# Varying a nanobody against a peptidyl-prolyl cis-trans isomerase

Target, a peptidyl-prolyl cis-trans isomerase: MALEITEHHTPTDGAEAKNGDTVSVHYTGTLTDGTVFDSSAGRQPISFTLGAGQVIKGWDQGLLGMRIGGKRTLTIGHELAYGEAGFPGAIPPRATLIFDVELVGIN

Starting nanobody, numbered sequentially along its chain: QLQLVESGGGLVQAGGSLRLSCTASGGMYVMGWFRQGPGKEREFVAVINPITGNIYYVDSVKGRFTISRDNAKNTLYLQMNSLKSEDTAVYYCAAVNPPAYEGLRYWGKGTRVTVSS

The two are predicted to dock like this:
């Protein structure tokens, strides 16, 4: 189970995010022990082209179909994140990452 | 947009020291140093998380290099001691907000370090 998606809020109006869209996302990321390793709280959302490999694979897969205002929890196995190596100083090797995400923009 | 400005590179003899600086235009990012030696791929050197205080080094520089950050000045430092010829590289300051991948990592222009034998 490399990607598990839990919907918390699913708007029924507006466009769905698809590959090629520029999307803007607020997020909080935690490790499985509850440690927050990053958050956009108090900062601008992260903006990127969906499906382009600009973010970890679990985000490129897990944000598809969201509408503005939508909220999900993404539980992402390391194979769809930073893998066996991790990201030194930030993400441990073979880490499962848990993201609460809110889609706030689609261009 | 985050802007990163490196300085402090130069020519130094083996066994010598240099101190690199990188000033960020704002924010509290996970920041670090990477380097690219002649004919080699860019490699990780050191990273500091200013929120958690976690610091990590690649093994080849442990005990010789020290990363630090002045949060008031948004300035990242790399103190490089006991330099070796294999430390010759362009050194890049980098910043990232996970979950960004290589395409959204912010990079400085780099500063060249040459260690002569």
């Amino acid at each position: 189970m490399a990607l598990e998606i839990t919907e918390h809020h699913t708007p029924t109006d507006g466009a769905e995010a698809k590959n090629g869209d520029t999307v803007s996302v607020h997020y909080t990321g935690t490790l499985t022990d509850g440690t927050v390793f990053d958050s956009s709280a108090g900062r601008q959302p992260i903006s990127f082209t969906l499906g382009a490999g600009q973010v970890i694979k679990g985000w490129d897969q897990g944000l598809l179909g969201m509408r503005i205002g939508g909220k999900r929890t993404l539980t992402i196995g390391h194979e769809l994140a930073y893998g066996e190596a991790g990201f030194p100083g930030a993400i441990p090797p073979r880490a499962t990452l848990i993201f609460d995400v809110e889609l706030v923009g689609i261009n | 947009q985050l802007q990163l400005v490196e300085s402090g590179g130069g020519l130094v003899q083996a066994g010598g020291s240099l101190r690199l600086s990188c000033t960020a235009s704002g924010g509290m990012y996970v920041m670090g140093w990477f380097r690219q030696g002649p004919g080699k791929e860019r490699e990780f050197v050191a990273v500091i998380n200013p929120i958690t205080g976690n610091i990590y080094y690649v093994d080849s520089v442990k005990g010789r290099f020290t990363i630090s950050r002045d949060n008031a000045k948004n300035t990242l430092y790399l103190q490089m001691n006991s330099l070796k010829s294999e430390d010759t590289a362009v050194y890049y300051c980098a910043a990232v907000n996970p979950p960004a991948y290589e395409g959204l990592r912010y990079w400085g222009k780099g500063t060249r370090v040459t260690v002569s034998s």

All structures and binding outcomes here are computed predictions, not measurements.

## The CDR3 loop and its flanking contacts

Round 1 changes Asn97 to Leu and Ala100 to Val in the binder's third antigen-binding loop, CDR3. Asn97 hydrogen-bonds to target Arg43, and the backbone of Ala100 to target Tyr82. The variant shows improved predicted binding and becomes the working design. Leu97 only grazes the target, while Val100 keeps the backbone bond. Elsewhere, binder Tyr29 settles against target Arg43, binder Val47 meets target Gly89, and the backbone of binder Gly103 bonds to target Tyr82. The gain may therefore come from a shift in overall fit.

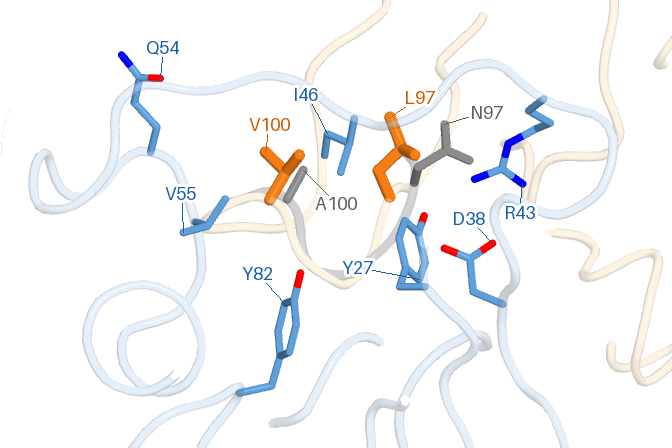
Ala100 to Val and Asn97 to Leu, with old side chains in gray, new ones in orange, and target residues including Tyr27, Arg43 and Tyr82 in blue. Dashes in these pictures mark polar contacts in a single prediction; the discussion ignores those that don't recur across predictions.

Round 2 changes Gly27 to Leu and Tyr56 to Phe. Gly27, in CDR1, brushes target Arg43, and Tyr56 rests on target Pro88 and Gly89. Compared with the working design, this binder shows a large loss of predicted affinity. It has no reliably modelled position on the target, so contacts cannot tell us whether the added bulk or the missing hydroxyl matters more.

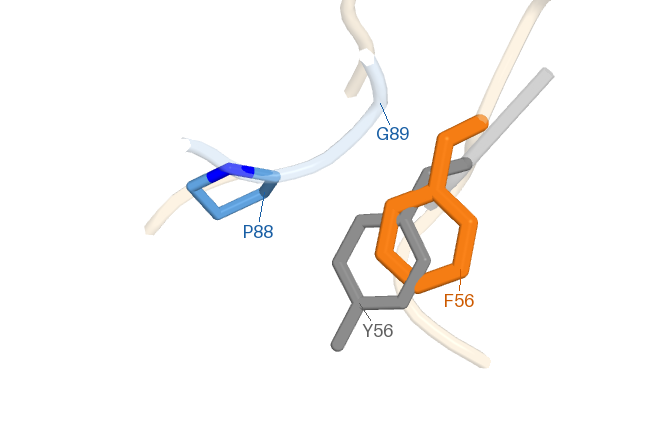
Tyr56 to Phe beside target Pro88 and Gly89.

Round 3 changes Pro99 to Asp and Gly103 to Tyr. Pro99 sits against target Tyr27, Trp59 and Phe99 and shares a backbone hydrogen bond with target Ile56. The backbone of Gly103 bonds to target Tyr82. Together the changes sharply decrease predicted affinity, and no dependable complex emerges. Placing a carboxylate in an aromatic pocket is probably costly, since it gives up water without finding an opposite charge.

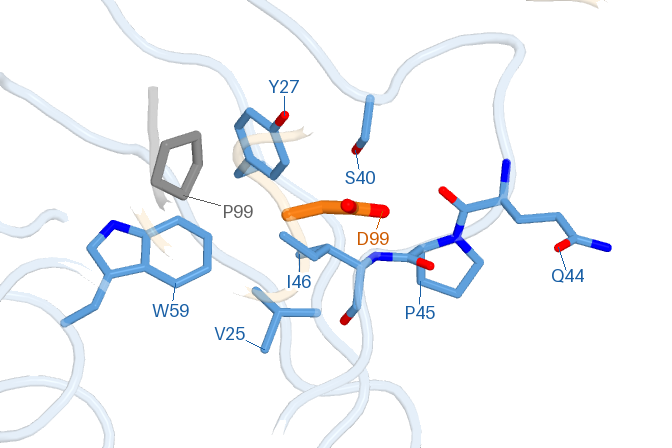
Pro99 to Asp, laid onto the earlier design's pose, near target Tyr27, Ile46 and Trp59.

Round 4 changes Tyr56 to Ile, Pro99 to Leu and Arg105 to Tyr. Tyr56 covers target Pro88 and Gly89, Pro99 fills the aromatic pocket, and Arg105 lies on target Ile46 while bonding to the backbone of target Ser47. In predicted binding, this is a long step backward, with the binder's placement uncertain. Leucine is nonpolar but lacks the ring that restrains proline's backbone, so hydrophobicity alone may not satisfy the pocket.

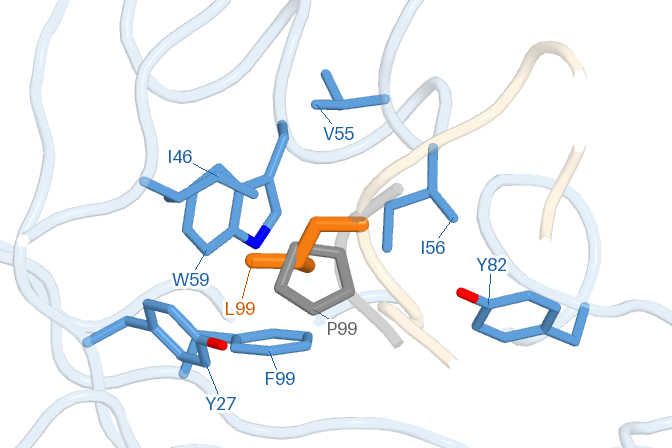
Pro99 to Leu among target Tyr27, Ile56, Trp59 and Phe99.

Round 5 changes Leu97 to Phe and Tyr101 to Glu. Leu97 lightly touches target Tyr27, Asp38, Arg43 and Tyr82. Tyr101 lies along target Gln54 and Val55, pairing backbones with the former. The variant is predicted to bind far more loosely than the working design and finds no convincing orientation. Phenylalanine may crowd the pocket's entrance, while glutamate offers less surface for packing than tyrosine.

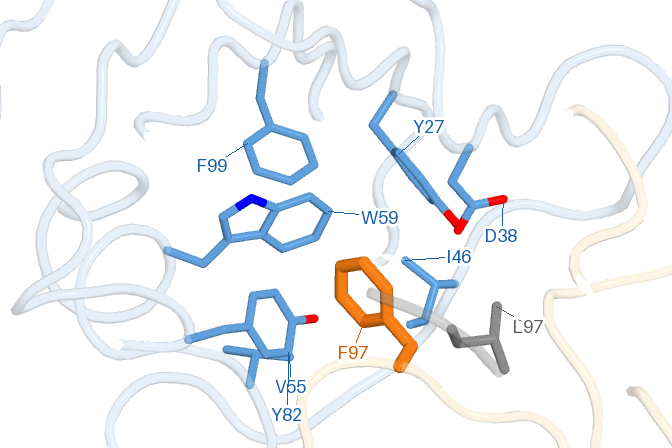
Leu97 to Phe with target Tyr27, Asp38, Ile46 and Tyr82.

Round 6 changes Gly27 to Asp and Asn54 to Tyr. Both sit at the margin, Gly27 near target Arg43 and Asn54, in CDR2, near target Gly89. The variant shows greatly reduced binding in the prediction. An aspartate near an arginine could in principle form a salt bridge, but no trustworthy structure supports one, and the faint original contacts do not explain the loss.

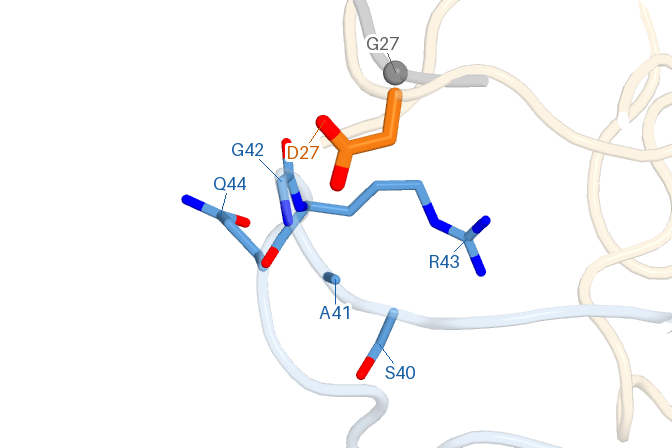
Gly27 to Asp, laid onto the earlier design's pose, near target Gly42, Arg43 and Gln44.

Round 7 changes Gly27 to Trp, Asn49 to Asp and Pro99 to Phe. Gly27 skims target Arg43, Asn49 hydrogen-bonds to the backbone of target Phe37, and Pro99 occupies the pocket. Relative to the working design, the binder shows a steep loss of computed affinity and cannot be placed with confidence. Phenylalanine may be too large for proline's space, and aspartate lacks asparagine's ability to donate a side-chain hydrogen bond.

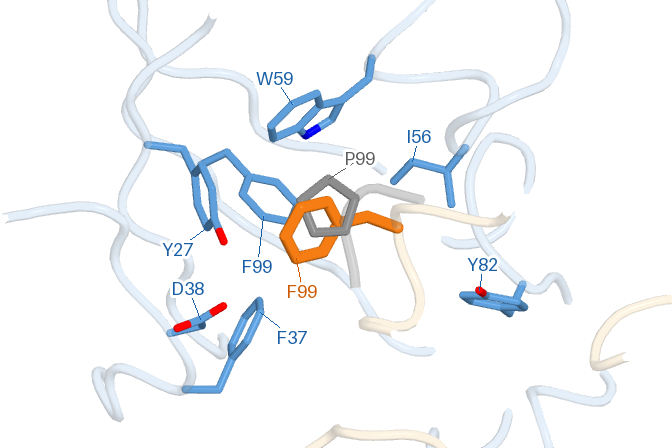
Pro99 to Phe among target Tyr27, Trp59, Tyr82 and Phe99.

Round 8 changes Pro98 to His, Val100 to Met and Leu104 to Phe. Pro98 nestles against target Phe37, Asp38 and Ile91, and its backbone, like that of Val100, bonds to target Tyr82. Leu104 leans on target Phe87. These changes strongly decrease predicted affinity, leaving the binding geometry unresolved. Each new side chain is larger, which suggests that the loop no longer fits.

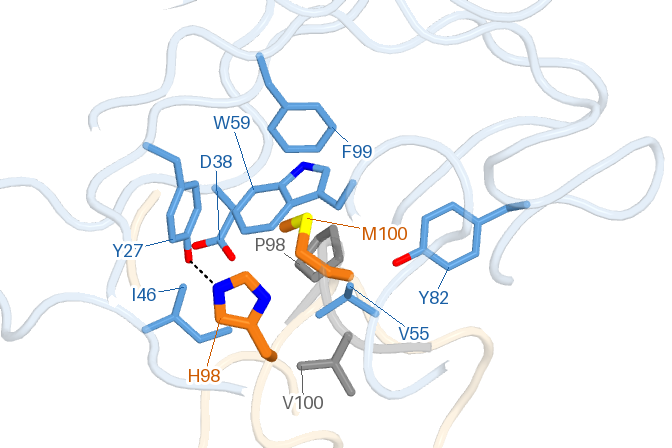
Val100 to Met and Pro98 to His with target Tyr27, Asp38, Trp59 and Tyr82.

## CDR1, CDR2 and the rim of the pocket

Round 9 changes Tyr29 to Trp, Val30 to Leu and Val96 to Leu. Tyr29 lies against target Arg43, Val30 just reaches target Phe37 and Ala90, and Val96 contacts target Phe87. For predicted binding, the set is a major step back. Trp29 and Leu96 keep their partners and Leu30 presses on target Ala90, but binder Tyr56 loses target Pro88 and binder Arg105 loses target Ile46. Extra bulk in one place may loosen the fit in another.

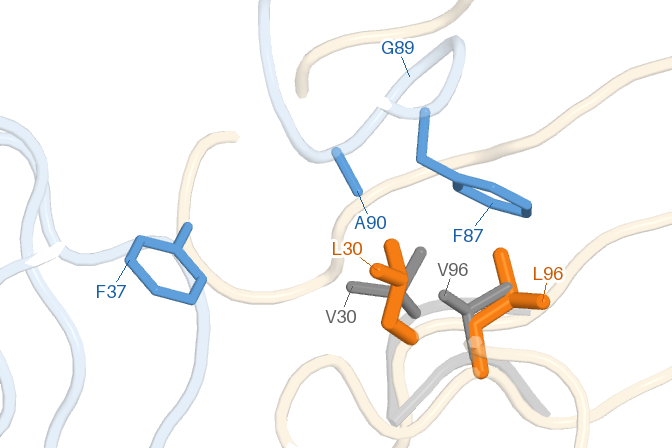
Val96 to Leu and Val30 to Leu near target Phe37, Phe87 and Ala90.

Round 10 changes Ile51 to Phe and Glu102 to Tyr. Ile51, in CDR2, rests on target Val36 and Asp38, while Glu102 has only glancing contact with target Tyr82 and Phe87. The variant is predicted to bind more tightly, and both changes join the working design. Phe51 spreads across the target from Val36 through Ser39, and binder Thr52 now meets target Thr35 and Phe37. Tyr102 remains peripheral. The ring's broader coverage at position 51 is a plausible cause, although neither change is tested alone.

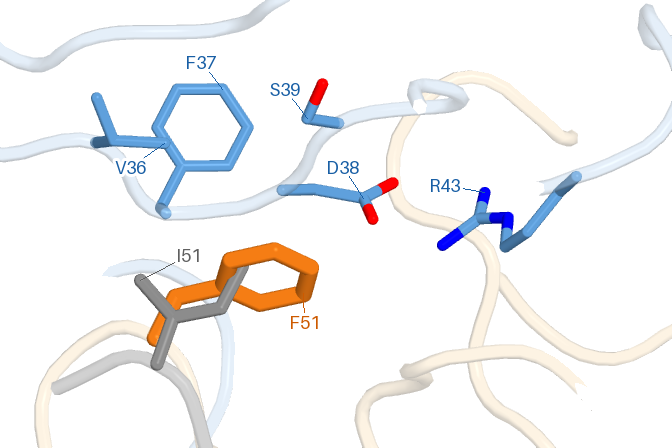
Ile51 to Phe beside target Val36, Phe37, Asp38 and Ser39.

Round 11 changes Pro98 to Trp and Gly103 to Met. Pro98 contacts target Phe37, Asp38 and Ile91, and both binder residues bond through their backbones to target Tyr82. The variant shows much weaker predicted binding, with no credible docked arrangement. Tryptophan probably overfills the space at position 98, and replacing glycine may restrict the turn of the loop.

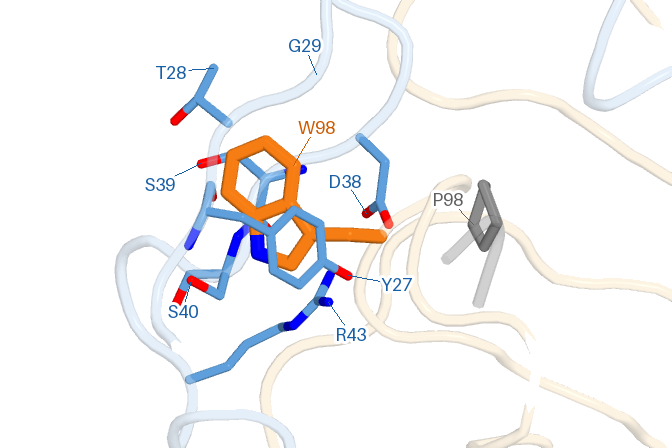
Pro98 to Trp, laid onto the earlier design's pose, near target Tyr27, Asp38 and Arg43.

Round 12 changes Gly27 to Tyr and Pro98 to Lys. Gly27 grazes target Gly42 and Arg43, and Pro98 sits by target Phe37, Asp38 and Ile91. Against the working design, this binder shows a large drop in expected affinity, and its position is undetermined. Although target Asp38 offers an opposite charge, a long, charged lysine may suit the neighboring nonpolar surface poorly.

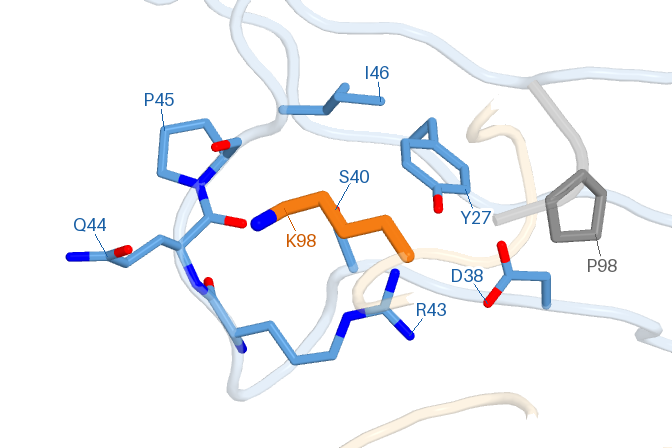
Pro98 to Lys, laid onto the earlier design's pose, near target Tyr27, Asp38 and Ile46.

Round 13 changes Asn49 to Ser and Leu97 to Arg. Asn49 bonds to the backbone of target Phe37, and Leu97 sits loosely among target Tyr27, Asp38, Arg43 and Tyr82. The pair greatly decreases modelled affinity and yields no reliable complex. Serine may be too short to keep the hydrogen bond, and the new arginine could be repelled by target Arg43.

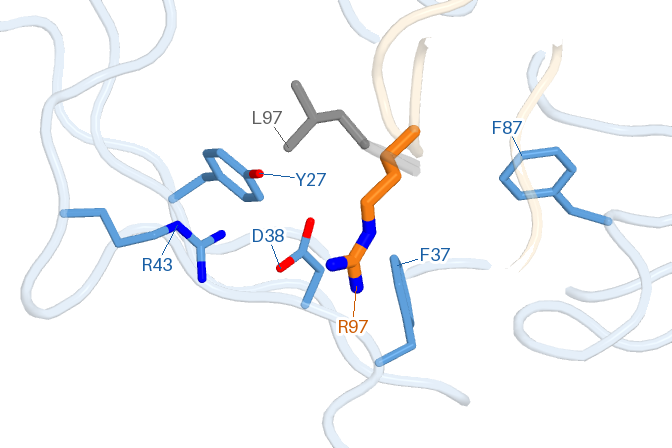
Leu97 to Arg with target Tyr27, Phe37, Asp38 and Arg43.

Round 14 changes Gly27 to Ser and Val30 to Gly. Gly27 brushes target Gly42 and Arg43, and Val30 brushes target Phe37 and Ala90. In predicted binding, this falls far behind the working design, with no clear binding mode. Such light contacts do not account for the result, though moving a glycine could alter the shape of CDR1.

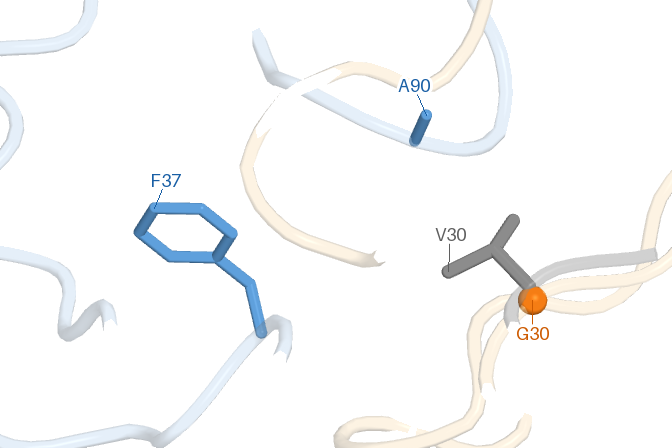
Val30 to Gly, laid onto the earlier design's pose, near target Phe37 and Ala90.

## The CDR3 tip and the pocket walls

Round 15 changes Tyr29 to His, Asn54 to Ser and Tyr101 to Asn. Tyr29 rests on target Arg43, Asn54 skims target Gly89, and Tyr101 contacts target Val55 while pairing backbones with target Gln54. The variant is expected to bind more loosely than the working design. Those contacts persist, and hydrogen bonds are added from His29 to target Arg43 and from Asn101 to the backbone of target Gly53. Bonds that compete with water may not repay the loss of the broad tyrosine rings.

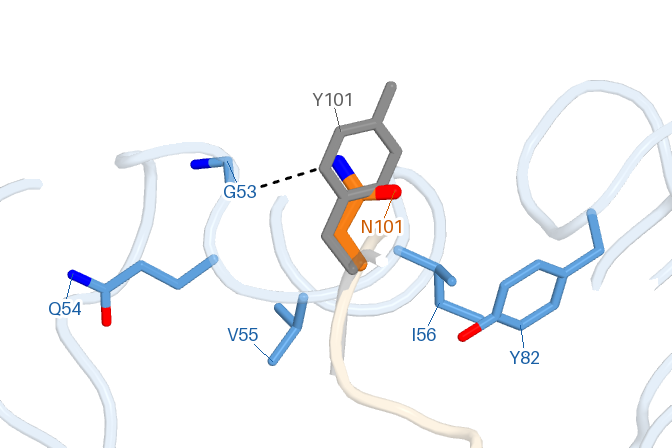
Tyr101 to Asn beside target Gly53, Gln54 and Val55.

Round 16 changes Leu97 to Asn, Pro98 to Val and Val100 to Ala, returning positions 97 and 100 to their starting residues. Leu97 grazes target Tyr27 and Arg43, among others, Pro98 contacts target Phe37, Asp38 and Ile91, and the backbones of Pro98 and Val100 bond to target Tyr82. The variant shows improved predicted binding and becomes the working design.

Asn97 now hydrogen-bonds to target Tyr27 and Arg43 and lies against target Ile46. Val98 keeps proline's contacts, reaches target Phe87 and adds a backbone bond to target Asp38, plausibly because valine has the backbone NH that proline lacks. Ala100 retains its bond, and binder Tyr101 gains target Gly53 and Tyr82, although contacts with target Thr35 and Gly89 lapse. Since the opposite changes at 97 and 100 are favored in round 1, their value probably depends on their neighbors.

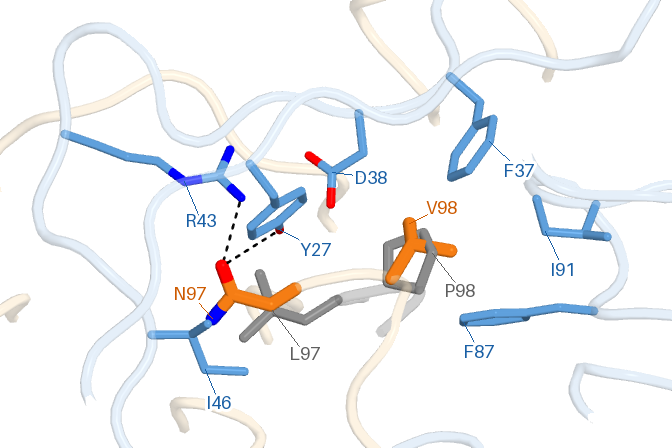
Pro98 to Val and Leu97 to Asn among target Tyr27, Phe37, Asp38, Arg43 and Phe87.

Round 17 changes Ala100 to Glu, Tyr101 to His and Arg105 to Leu. The backbone of Ala100 bonds to target Tyr82, Tyr101 covers target Gly53 through Ile56 as well as Tyr82, and Arg105 now just reaches target Phe87. Compared with the working design, the binder shows a severe loss of predicted affinity and no dependable placement. A charged glutamate so close to the aromatic pocket is one possible cause.

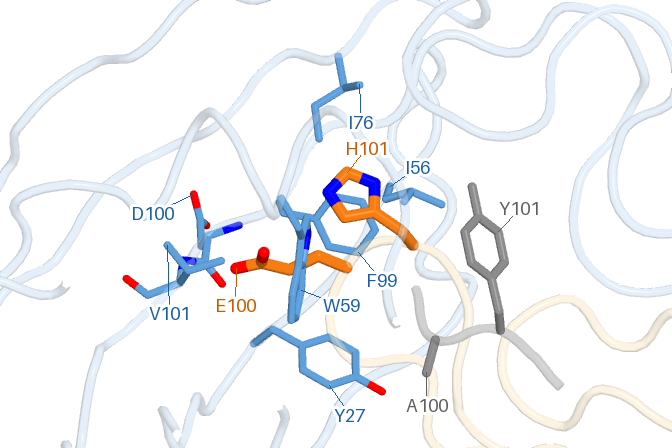
Tyr101 to His and Ala100 to Glu, laid onto the earlier design's pose, near target Tyr27, Ile56, Trp59 and Phe99.

Round 18 changes Asn97 to His and Tyr101 to Lys. Asn97 bonds to target Tyr27 and Arg43, and Tyr101 spans target Gly53 through Ile56 and Tyr82. The changes decrease the binder's predicted affinity. His97 preserves asparagine's contacts, while Lys101 keeps the backbone bond to target Gln54 but no longer covers target Gly53 or Tyr82. This suggests that a slender, flexible chain replaces the ring imperfectly.

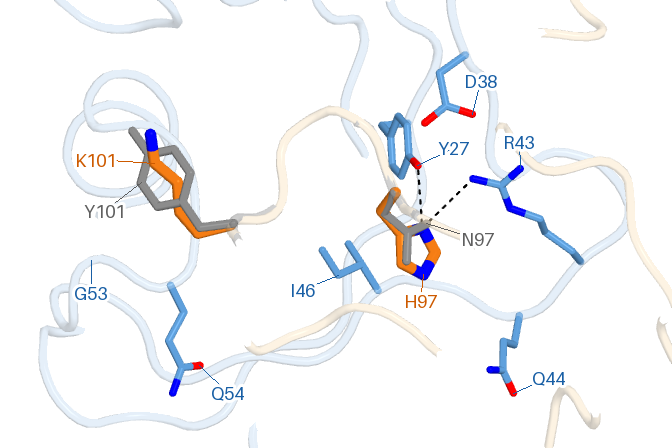
Tyr101 to Lys and Asn97 to His with target Tyr27, Arg43, Gly53 and Gln54.

Round 19 changes Asn97 to Tyr and Pro99 to Glu. Asn97 links target Tyr27 and Arg43, and Pro99 sits against target Tyr27, Trp59 and Phe99. In computed binding, this is a large step backward. Tyr97 makes only faint contacts, and Glu99 leaves the aromatic residues, merely brushing target Ile46. The backbone bonds from binder Ala100 to target Tyr82 and from binder Tyr101 to target Gln54 also vanish, as if the added bulk and charge unseat the whole tip.

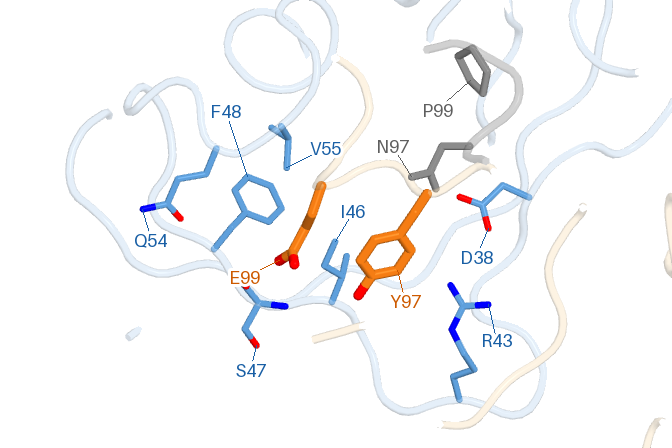
Pro99 to Glu and Asn97 to Tyr, with the old binder laid onto the new pose, near target Asp38, Arg43, Ile46 and Gln54.

## The interface as a whole

The best design is the one from round 16, predicted to bind far better than the start. Its net changes are Ile51 to Phe, Pro98 to Val and Glu102 to Tyr.

Final sequence: QLQLVESGGGLVQAGGSLRLSCTASGGMYVMGWFRQGPGKEREFVAVINPFTGNIYYVDSVKGRFTISRDNAKNTLYLQMNSLKSEDTAVYYCAAVNVPAYYGLRYWGKGTRVTVSS

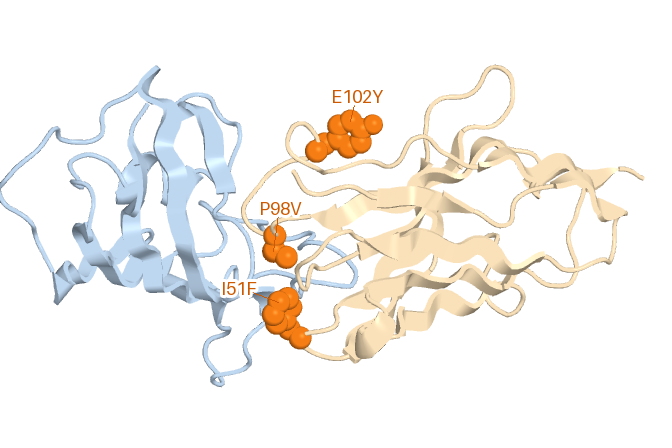
The final complex, with the target in pale blue, the binder in pale orange and the side chains that differ from the start as orange spheres.

The predictions favor an interface carried by binder positions 97 to 101. Pro99 fills the pocket of target Tyr27, Trp59 and Phe99. Compact nonpolar residues flank it, Val at 98 and Ala or Val at 100, with backbones able to bond to the target. Alongside Val98, a small polar Asn97 suits target Tyr27 and Arg43, and a broad tyrosine at 101 covers target Gly53 through Ile56. Around this core, the favored design sets aromatic rings against the rim: Phe51 on target Val36 through Ser39, Tyr29 on target Arg43 and Tyr56 on target Pro88. It also keeps the bond from binder Asn49 to target Phe37.

In the binder, the predictions disfavor replacing Pro99, putting bulky or charged side chains at 97, 98 or 100, and giving up Tyr101. Variants that replace Gly27 or Gly103 also fare badly. Because every round combines changes, these preferences rest on recurring patterns, and no single change has its effect isolated.